The target was D-alanine--poly(phosphoribitol) ligase subunit 2 from a Lachnospiraceae bacterium, and the binder was a helical protein of 94 residues.

Target sequence: MKKMKQVHLEDITRLLKEIQPLGNYEKDTPLYESGYVDSLTIFGRVLPELEKTYGIKVEPPELIPENFETPAAILKYLECKLS

Starting binder: MSREELSRLIDRLMEWLEALRKFVRREMRRKPSPELERLEKAVDAAQKAARRLRKRPDSEDIEELIKELDADVRAVPKAFSAYNRIVAAEDAND

Here is the predicted structure of the unmutated complex.
């Protein structure tokens, strides 16, 4: 695994599109509530793929909606983890 | 979604839930609270739902089982957010 030096919103939305192609993902799309991805998909596919792609570990105290409720939130979370 | 894809997804979810359960047990030893108890119950319910789905991947009511799992999993971050608010309040008072 290799840390990315910079992460962009497009990287996040592309990942989400690969996981659920029927979704429309913009910076503020409410992932938990939109119906495009369910919580099972977020915990079972999205989070593990982020860990693998960016070489990070999502710690239990970080598993809160504010960090993962939108692609913008995920971007901000990743920027913090990679700084 | 194939049976194999569903199985892998459930396994990854179970890994997350188990890590969170270990965190909750450590925190309960340090400073028990009703919020931690609710979080523990939410994690337990999600694990039970995931195990039920894993045992019956070919069930005629698989869609219903997936909806039940999703509902239980959604409760976990909500309970965690409630716990984090208590922790944040305690840090502000230190």
């Amino acid at each position: 695994m290799k840390k990315m030096k910079q992460v962009h919103l497009e990287d996040i939305t592309r990942l989400l599109k690969e996981i659920q192609p029927l979704g429309n993902y913009e910076k503020d799309t409410p992932l938990y509530e939109s119906g495009y991805v369910d919580s099972l998909t977020i915990f079972g596919r999205v989070l593990p793929e982020l860990e693998k792609t960016y070489g990070i570990k999502v710690e239990p105290p970080e598993l809160i909606p504010e960090n993962f409720e939108t692609p913008a939130a995920i971007l901000k979370y990743l920027e913090c983890k990679l700084s | 979604m194939s049976r194999e894809e569903l199985s892998r997804l459930i396994d990854r979810l179970m890994e997350w839930l188990e890590a969170l359960r270990k965190f909750v047990r450590r925190e309960m030893r340090r400073k028990p609270s009703p919020e931690l108890e609710r979080l523990e119950k939410a994690v337990d319910a999600a694990q039970k739902a995931a195990r039920r789905l894993r045992k019956r991947p070919d069930s005629e009511d698989i869609e219903e089982l997936i909806k039940e799992l999703d509902a239980d999993v959604r409760a976990v971050p909500k309970a965690f957010s409630a716990y984090n608010r208590i922790v944040a309040a305690e840090d502000a008072n230190d």

The largely helical site included a nonpolar stretch of the target (Leu40, Phe43, Gly44, Leu47, Pro48) and a neighboring patch (Pro60, Pro61, Leu63, Ile64, Pro65), with Tyr32, Glu33, Asp38, Ser39 and Arg45 offering polar groups. Binder helices 1 and 3 faced it.

All structures and outcomes here came from calculation, and none was measured. Each variant was built on and compared with the template, the best design up to that point.

## Variant 1: position 77

The replacement p.Pro77Leu was predicted to be advantageous and entered the template. In helix 3, proline had rested against target Tyr32, Phe43 and Pro65, whereas leucine only grazed Tyr32, Ser39 and Pro65. These contacts did not explain the gain. Leucine may simply have suited the helix, since it supplies the backbone NH that proline lacks.

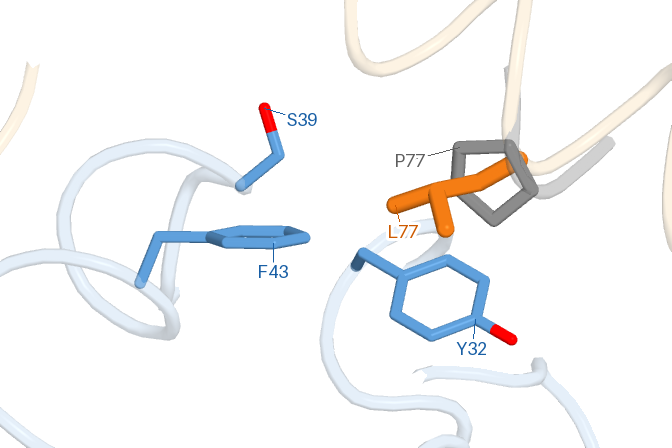
Binder p.Pro77Leu near target Tyr32, Ser39 and Phe43, with the old binder overlaid on the new pose (old side chain gray, new orange, target residues blue). Only one of the repeated predictions is pictured each time, with dashes for its possible hydrogen bonds; a bond that most other predictions lack is treated as absent in the text.

## Variant 2: positions 12 and 77

The pair p.Arg12Glu/p.Leu77Pro came out behind in the prediction. In helix 1, Arg12 had lain against target Phe43 and Leu47 and formed a salt bridge with Glu51; glutamate met only Gly44. The returning proline touched target Pro65 and undid the previous replacement, which alone might have accounted for the setback.

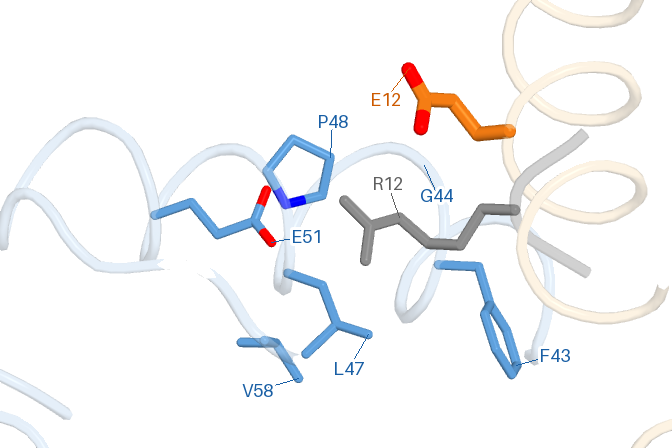
Binder p.Arg12Glu near target Phe43, Gly44 and Glu51.

## Variant 3: positions 70 and 78

The calculation disfavored p.Asp70Val/p.Lys78Arg. In helix 3, Asp70 had hydrogen-bonded to both the backbone and side chain of target Ser39. Valine kept only a bond through its own backbone. Arg78 gained a salt bridge with target Glu33, apparently too little to compensate.

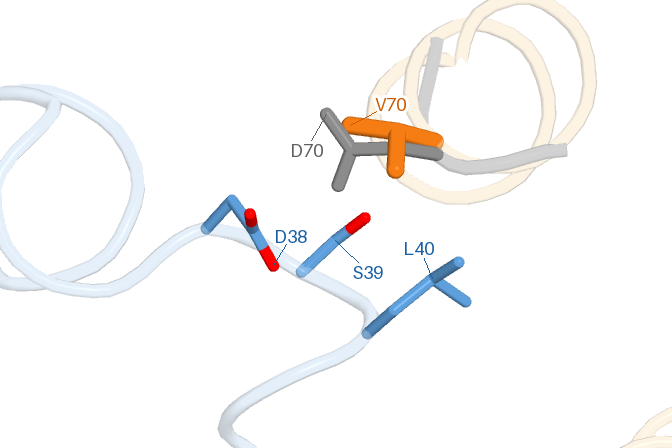
Binder p.Asp70Val near target Asp38, Ser39 and Leu40.

## Variant 4: positions 66 and 70

Combining p.Ile66Glu/p.Asp70Lys was predicted to be damaging. Binder position 66 skimmed target Leu40 with either side chain. Lys70 turned a like-charge encounter with target Asp38 into a salt bridge, but gave up aspartate's bonds to Ser39. Those bonds may have mattered more than charge pairing, although the new glutamate could also have contributed.

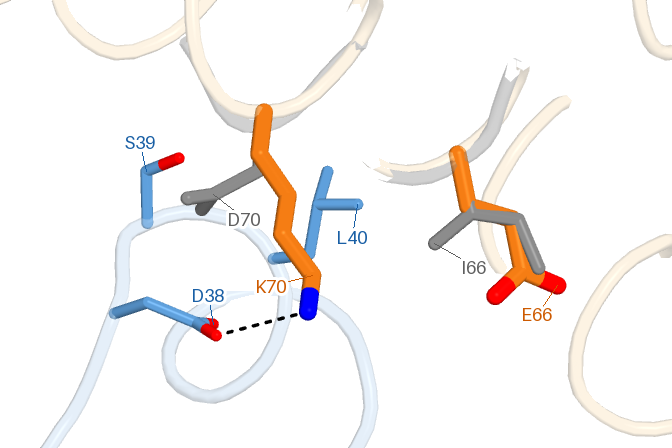
Binder p.Ile66Glu/p.Asp70Lys near target Asp38, Ser39 and Leu40.

## Variant 5: positions 12 and 70

With p.Arg12Gln/p.Asp70Pro, the design fell far behind in the prediction. No reliable binding arrangement emerged, so new contacts could not be read. Glutamine removed the charge that had paired with target Glu51, while proline removed the carboxylate facing Ser39 and may have distorted helix 3.

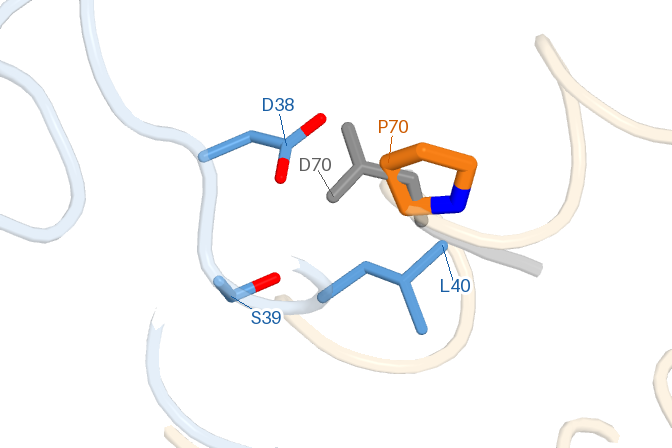
Binder p.Asp70Pro with target Asp38, Ser39 and Leu40.

## Variant 6: positions 12 and 77

The variant p.Arg12His/p.Leu77Phe was disfavored by the calculation, and its placement was uncertain. Histidine lacked arginine's reach and dependable charge toward target Glu51, and phenylalanine may have been too bulky beside target Tyr32 and Pro65. Neither explanation could be confirmed.

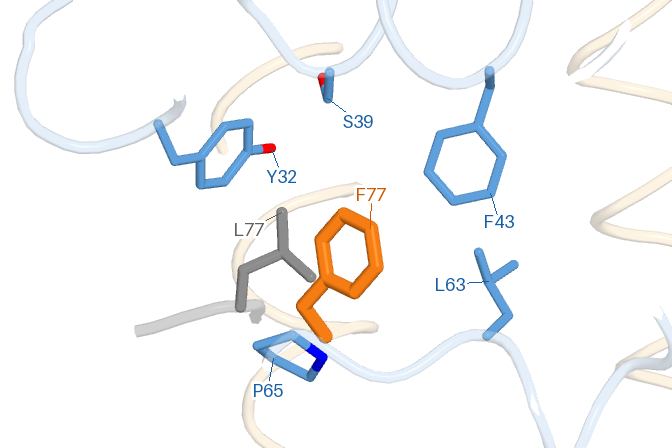
Binder p.Leu77Phe with target Tyr32, Phe43 and Pro65.

## Variant 7: positions 15 and 70

The replacements p.Glu15Leu/p.Asp70Tyr were predicted to be severely damaging. Binder Glu15 had touched target Pro60, but the new complex was too uncertain to interpret. Every replacement of Asp70 had now accompanied a setback, suggesting that a short hydrogen-bond acceptor suited target Ser39, though none was tested alone.

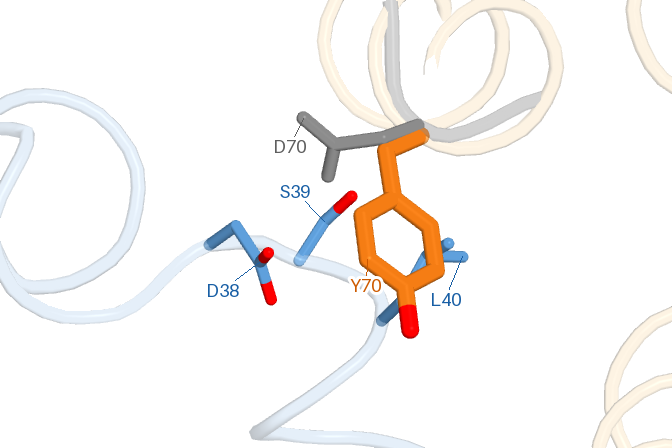
Binder p.Asp70Tyr, overlaid on the earlier pose, near target Asp38, Ser39 and Leu40.

## Variant 8: positions 5 and 80

The pair p.Glu5Tyr/p.Phe80Leu was predicted to be tolerated, leaving the template unchanged. Tyr5 hydrogen-bonded to target Arg45, where glutamate had made no lasting contact. In helix 3, Phe80 had met target Ile64 and Pro65; leucine met Pro61 and Ile64. This nonpolar patch seemed not to require an aromatic ring at position 80.

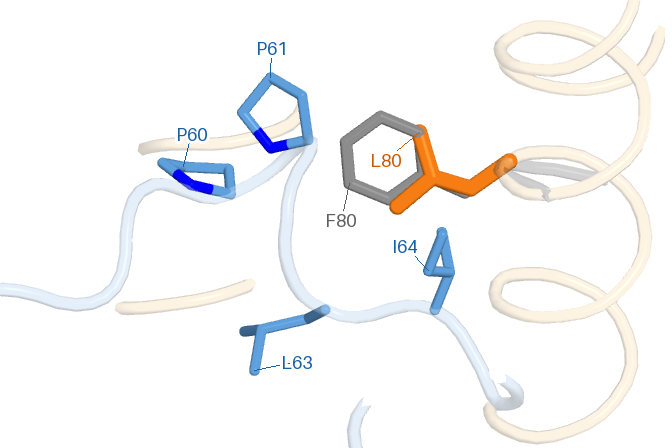
Binder p.Phe80Leu near target Pro61, Leu63 and Ile64, with the old binder overlaid on the new pose.

## Variant 9: positions 9 and 66

The calculation favored p.Leu9Met/p.Ile66Arg, and both were carried forward. In helix 1, Leu9 had contacted target Leu40 and Phe43; the longer, flexible methionine lay along Leu40, Thr41, Gly44 and Arg45. Where isoleucine had only brushed target Leu40, Arg66 leaned on it and formed a salt bridge with Asp38. Either replacement could have supplied the gain.

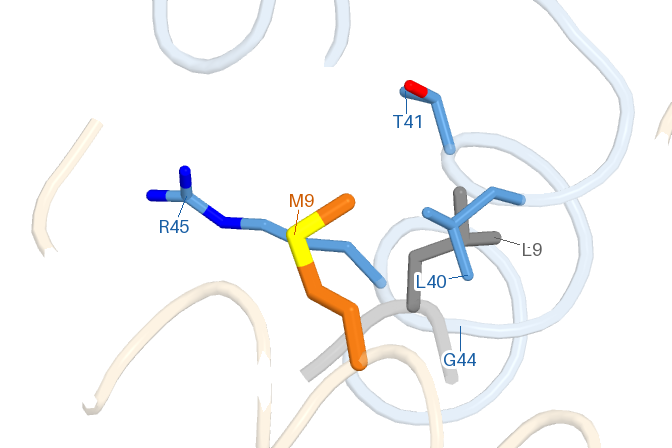
Binder p.Leu9Met near target Leu40, Thr41, Gly44 and Arg45, with the old binder overlaid on the new pose.

## Variant 10: positions 12 and 74

The variant p.Arg12Glu/p.Arg74Met came out level in the prediction and was not retained. Glu12 lost the salt bridge to target Glu51 but stayed against Gly44 and Pro48. Met74 kept contact with target Tyr32 without arginine's bond to its backbone. Both polar interactions appeared dispensable here, pointing to proline as the likelier liability in variant 2.

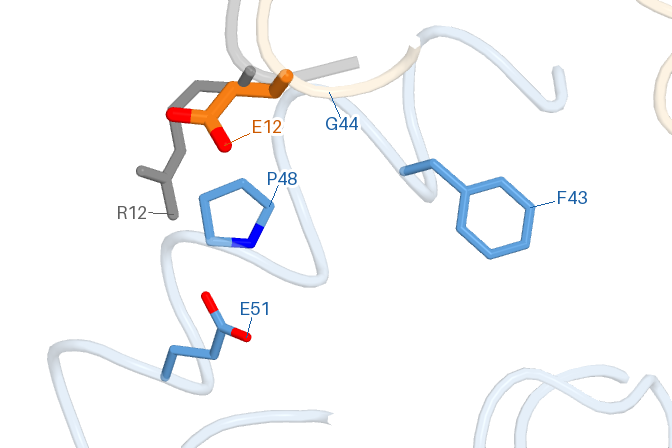
Binder p.Arg12Glu near target Gly44, Pro48 and Glu51.

## Variant 11: positions 23 and 80

The combination p.Phe23Trp/p.Phe80Met was predicted to be strongly advantageous and became the template. In helix 1, Phe23 had reached only target Pro61, while tryptophan covered Pro60 too. Met80 kept both prolines and exchanged Leu63 for Ile64. Proline rings pack well against aromatic faces, so a broad indole beside an adaptable methionine plausibly fitted this patch better, though their contributions were not separated.

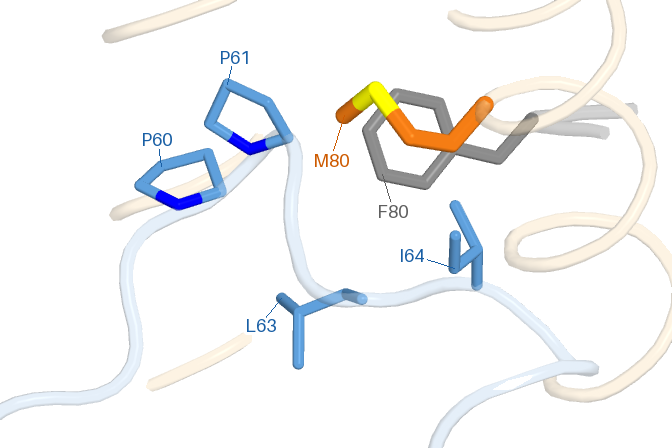
Binder p.Phe80Met near target Pro60, Pro61, Leu63 and Ile64.

## Variant 12: positions 16 and 20

Next, p.Trp16Leu/p.Leu20Ala came out ahead in the prediction, and both joined the template. In helix 1, Leu16 retained target Phe43 and Leu63 but relinquished tryptophan's contacts with Leu47, Glu51 and Val58. Ala20 scarcely reached target Pro60, which leucine had lain against. Binder Met80, meanwhile, gained target Leu63. Smaller side chains may have let their neighbors settle more comfortably.

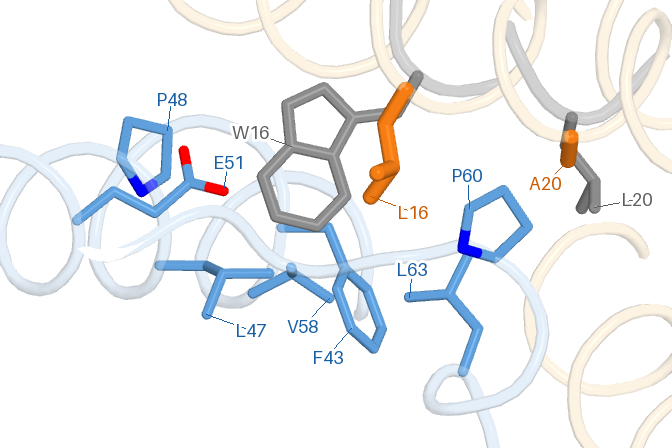
Binder p.Trp16Leu/p.Leu20Ala near target Phe43, Leu47, Pro60 and Leu63.

## Variant 13: positions 6 and 84

The calculation was indifferent to p.Leu6Phe/p.Asn84Lys, so the template stood. Phe6 met target Leu40 more fully than leucine had, and Lys84 preserved asparagine's hydrogen bond to the target Pro61 backbone. A salt bridge between binder Glu5 and target Arg45 disappeared, perhaps offsetting the added packing.

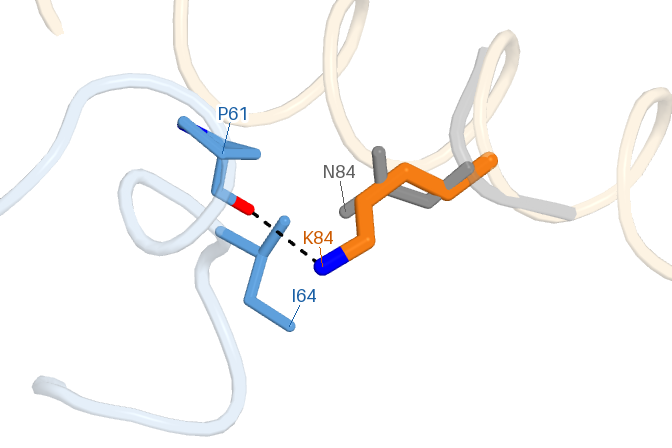
Binder p.Asn84Lys near target Pro61 and Ile64.

## Variant 14: positions 32 and 66

The pair p.Pro32Arg/p.Arg66Ile was predicted to be tolerated but was not kept. Binder position 32, in a loop, made no sustained target contact either way. Ile66 lost arginine's salt bridge to target Asp38 and hydrogen bond to Thr41, and only skimmed Leu40. The lack of a penalty hinted that Met9 had mattered more in variant 9.

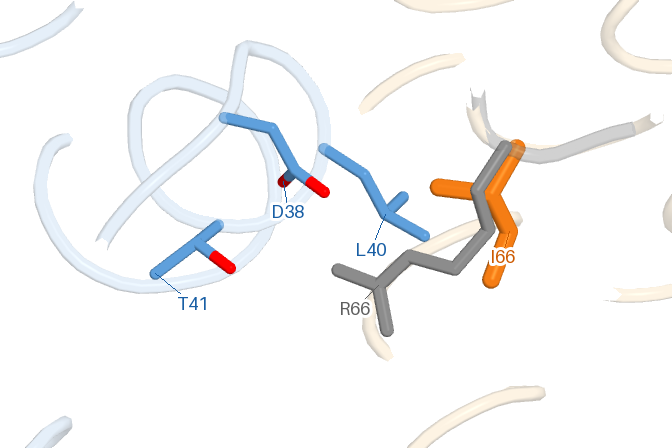
Binder p.Arg66Ile near target Asp38, Leu40 and Thr41.

## Variant 15: positions 9 and 78

With p.Met9Tyr/p.Lys78Val, the prediction was essentially unchanged, and the template remained. Tyrosine covered the same target residues as methionine, including Gly44, whose lack of a side chain presumably left room for either. Binder position 78 stayed at the fringe of target Pro65.

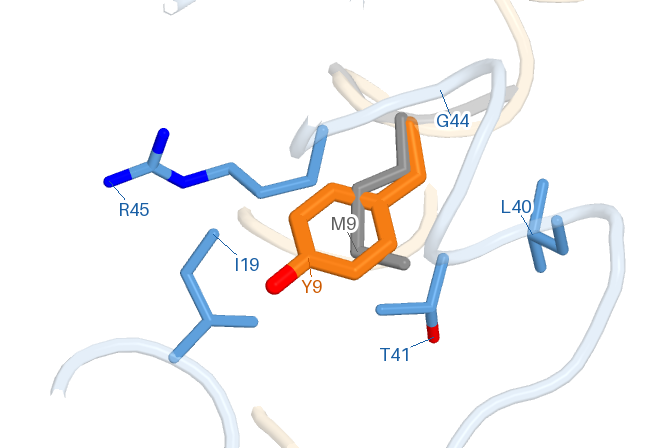
Binder p.Met9Tyr near target Leu40, Thr41, Gly44 and Arg45.

## Variant 16: positions 5 and 84

The replacements p.Glu5Gln/p.Asn84Gly were neutral in the calculation and were not adopted. Gln5 lost the salt bridge to target Arg45, and Gly84 lost the bond to the target Pro61 backbone. These peripheral interactions probably added little, as is common for polar groups competing with water.

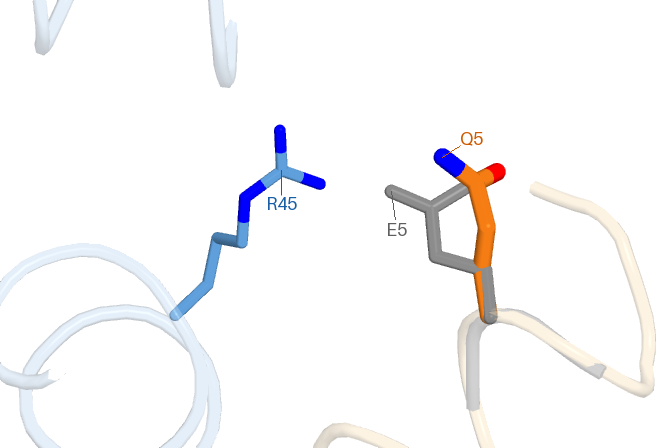
Binder p.Glu5Gln near target Arg45.

## Variant 17: positions 13 and 16

The variant p.Leu13Phe/p.Leu16Phe came out behind in the prediction. Phe13 added target Phe43 to leucine's contact with Leu40. Phe16 kept Phe43 and reached Leu47, Pro48, Glu51 and Val58, but lost Leu63, while binder Met9 lost target Thr41. As with Trp16, wider contact accompanied a poorer result, possibly through crowding along helix 1.

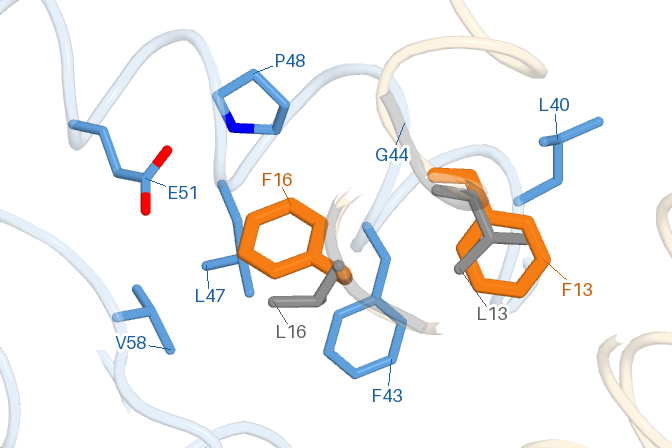
Binder p.Leu13Phe/p.Leu16Phe near target Leu40, Phe43 and Leu47.

## The resulting design

The best design was variant 12, which carried p.Leu9Met/p.Trp16Leu/p.Leu20Ala/p.Phe23Trp/p.Ile66Arg/p.Pro77Leu/p.Phe80Met. It came out far ahead of the starting binder in the prediction, with a confidently modelled interface.

Final binder: MSREELSRMIDRLMELLEAARKWVRREMRRKPSPELERLEKAVDAAQKAARRLRKRPDSEDIEELRKELDADVRAVLKAMSAYNRIVAAEDAND

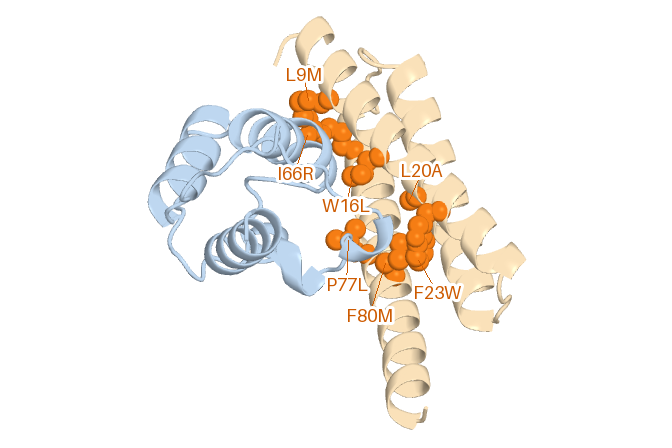
The final complex, with the target pale blue, the binder pale orange and side chains that differ from the start as orange spheres.

## What the target preferred

The predictions favored fitted nonpolar packing around a polar anchor. Binder Trp23 and Met80 covered target Pro60 and Pro61, while Leu77, the only replacement tested alone, finally lay against target Phe43, Leu63, Ile64 and Pro65. Methionine or tyrosine at binder position 9 suited the surface around target Gly44. Leucines at 13 and 16, with alanine at 20, were preferred to bulkier combinations. Binder Leu69 and Val73, never varied, rested on target Leu40 and Phe43 respectively.

The apparent anchor was binder Asp70, hydrogen-bonded to target Ser39 despite the nearby Asp38. Polar contacts from binder positions 5, 12, 66, 74 and 84 seemed negotiable. The predictions argued against replacing Asp70, placing proline or possibly phenylalanine at 77, and crowding positions 13 and 16 with aromatic rings.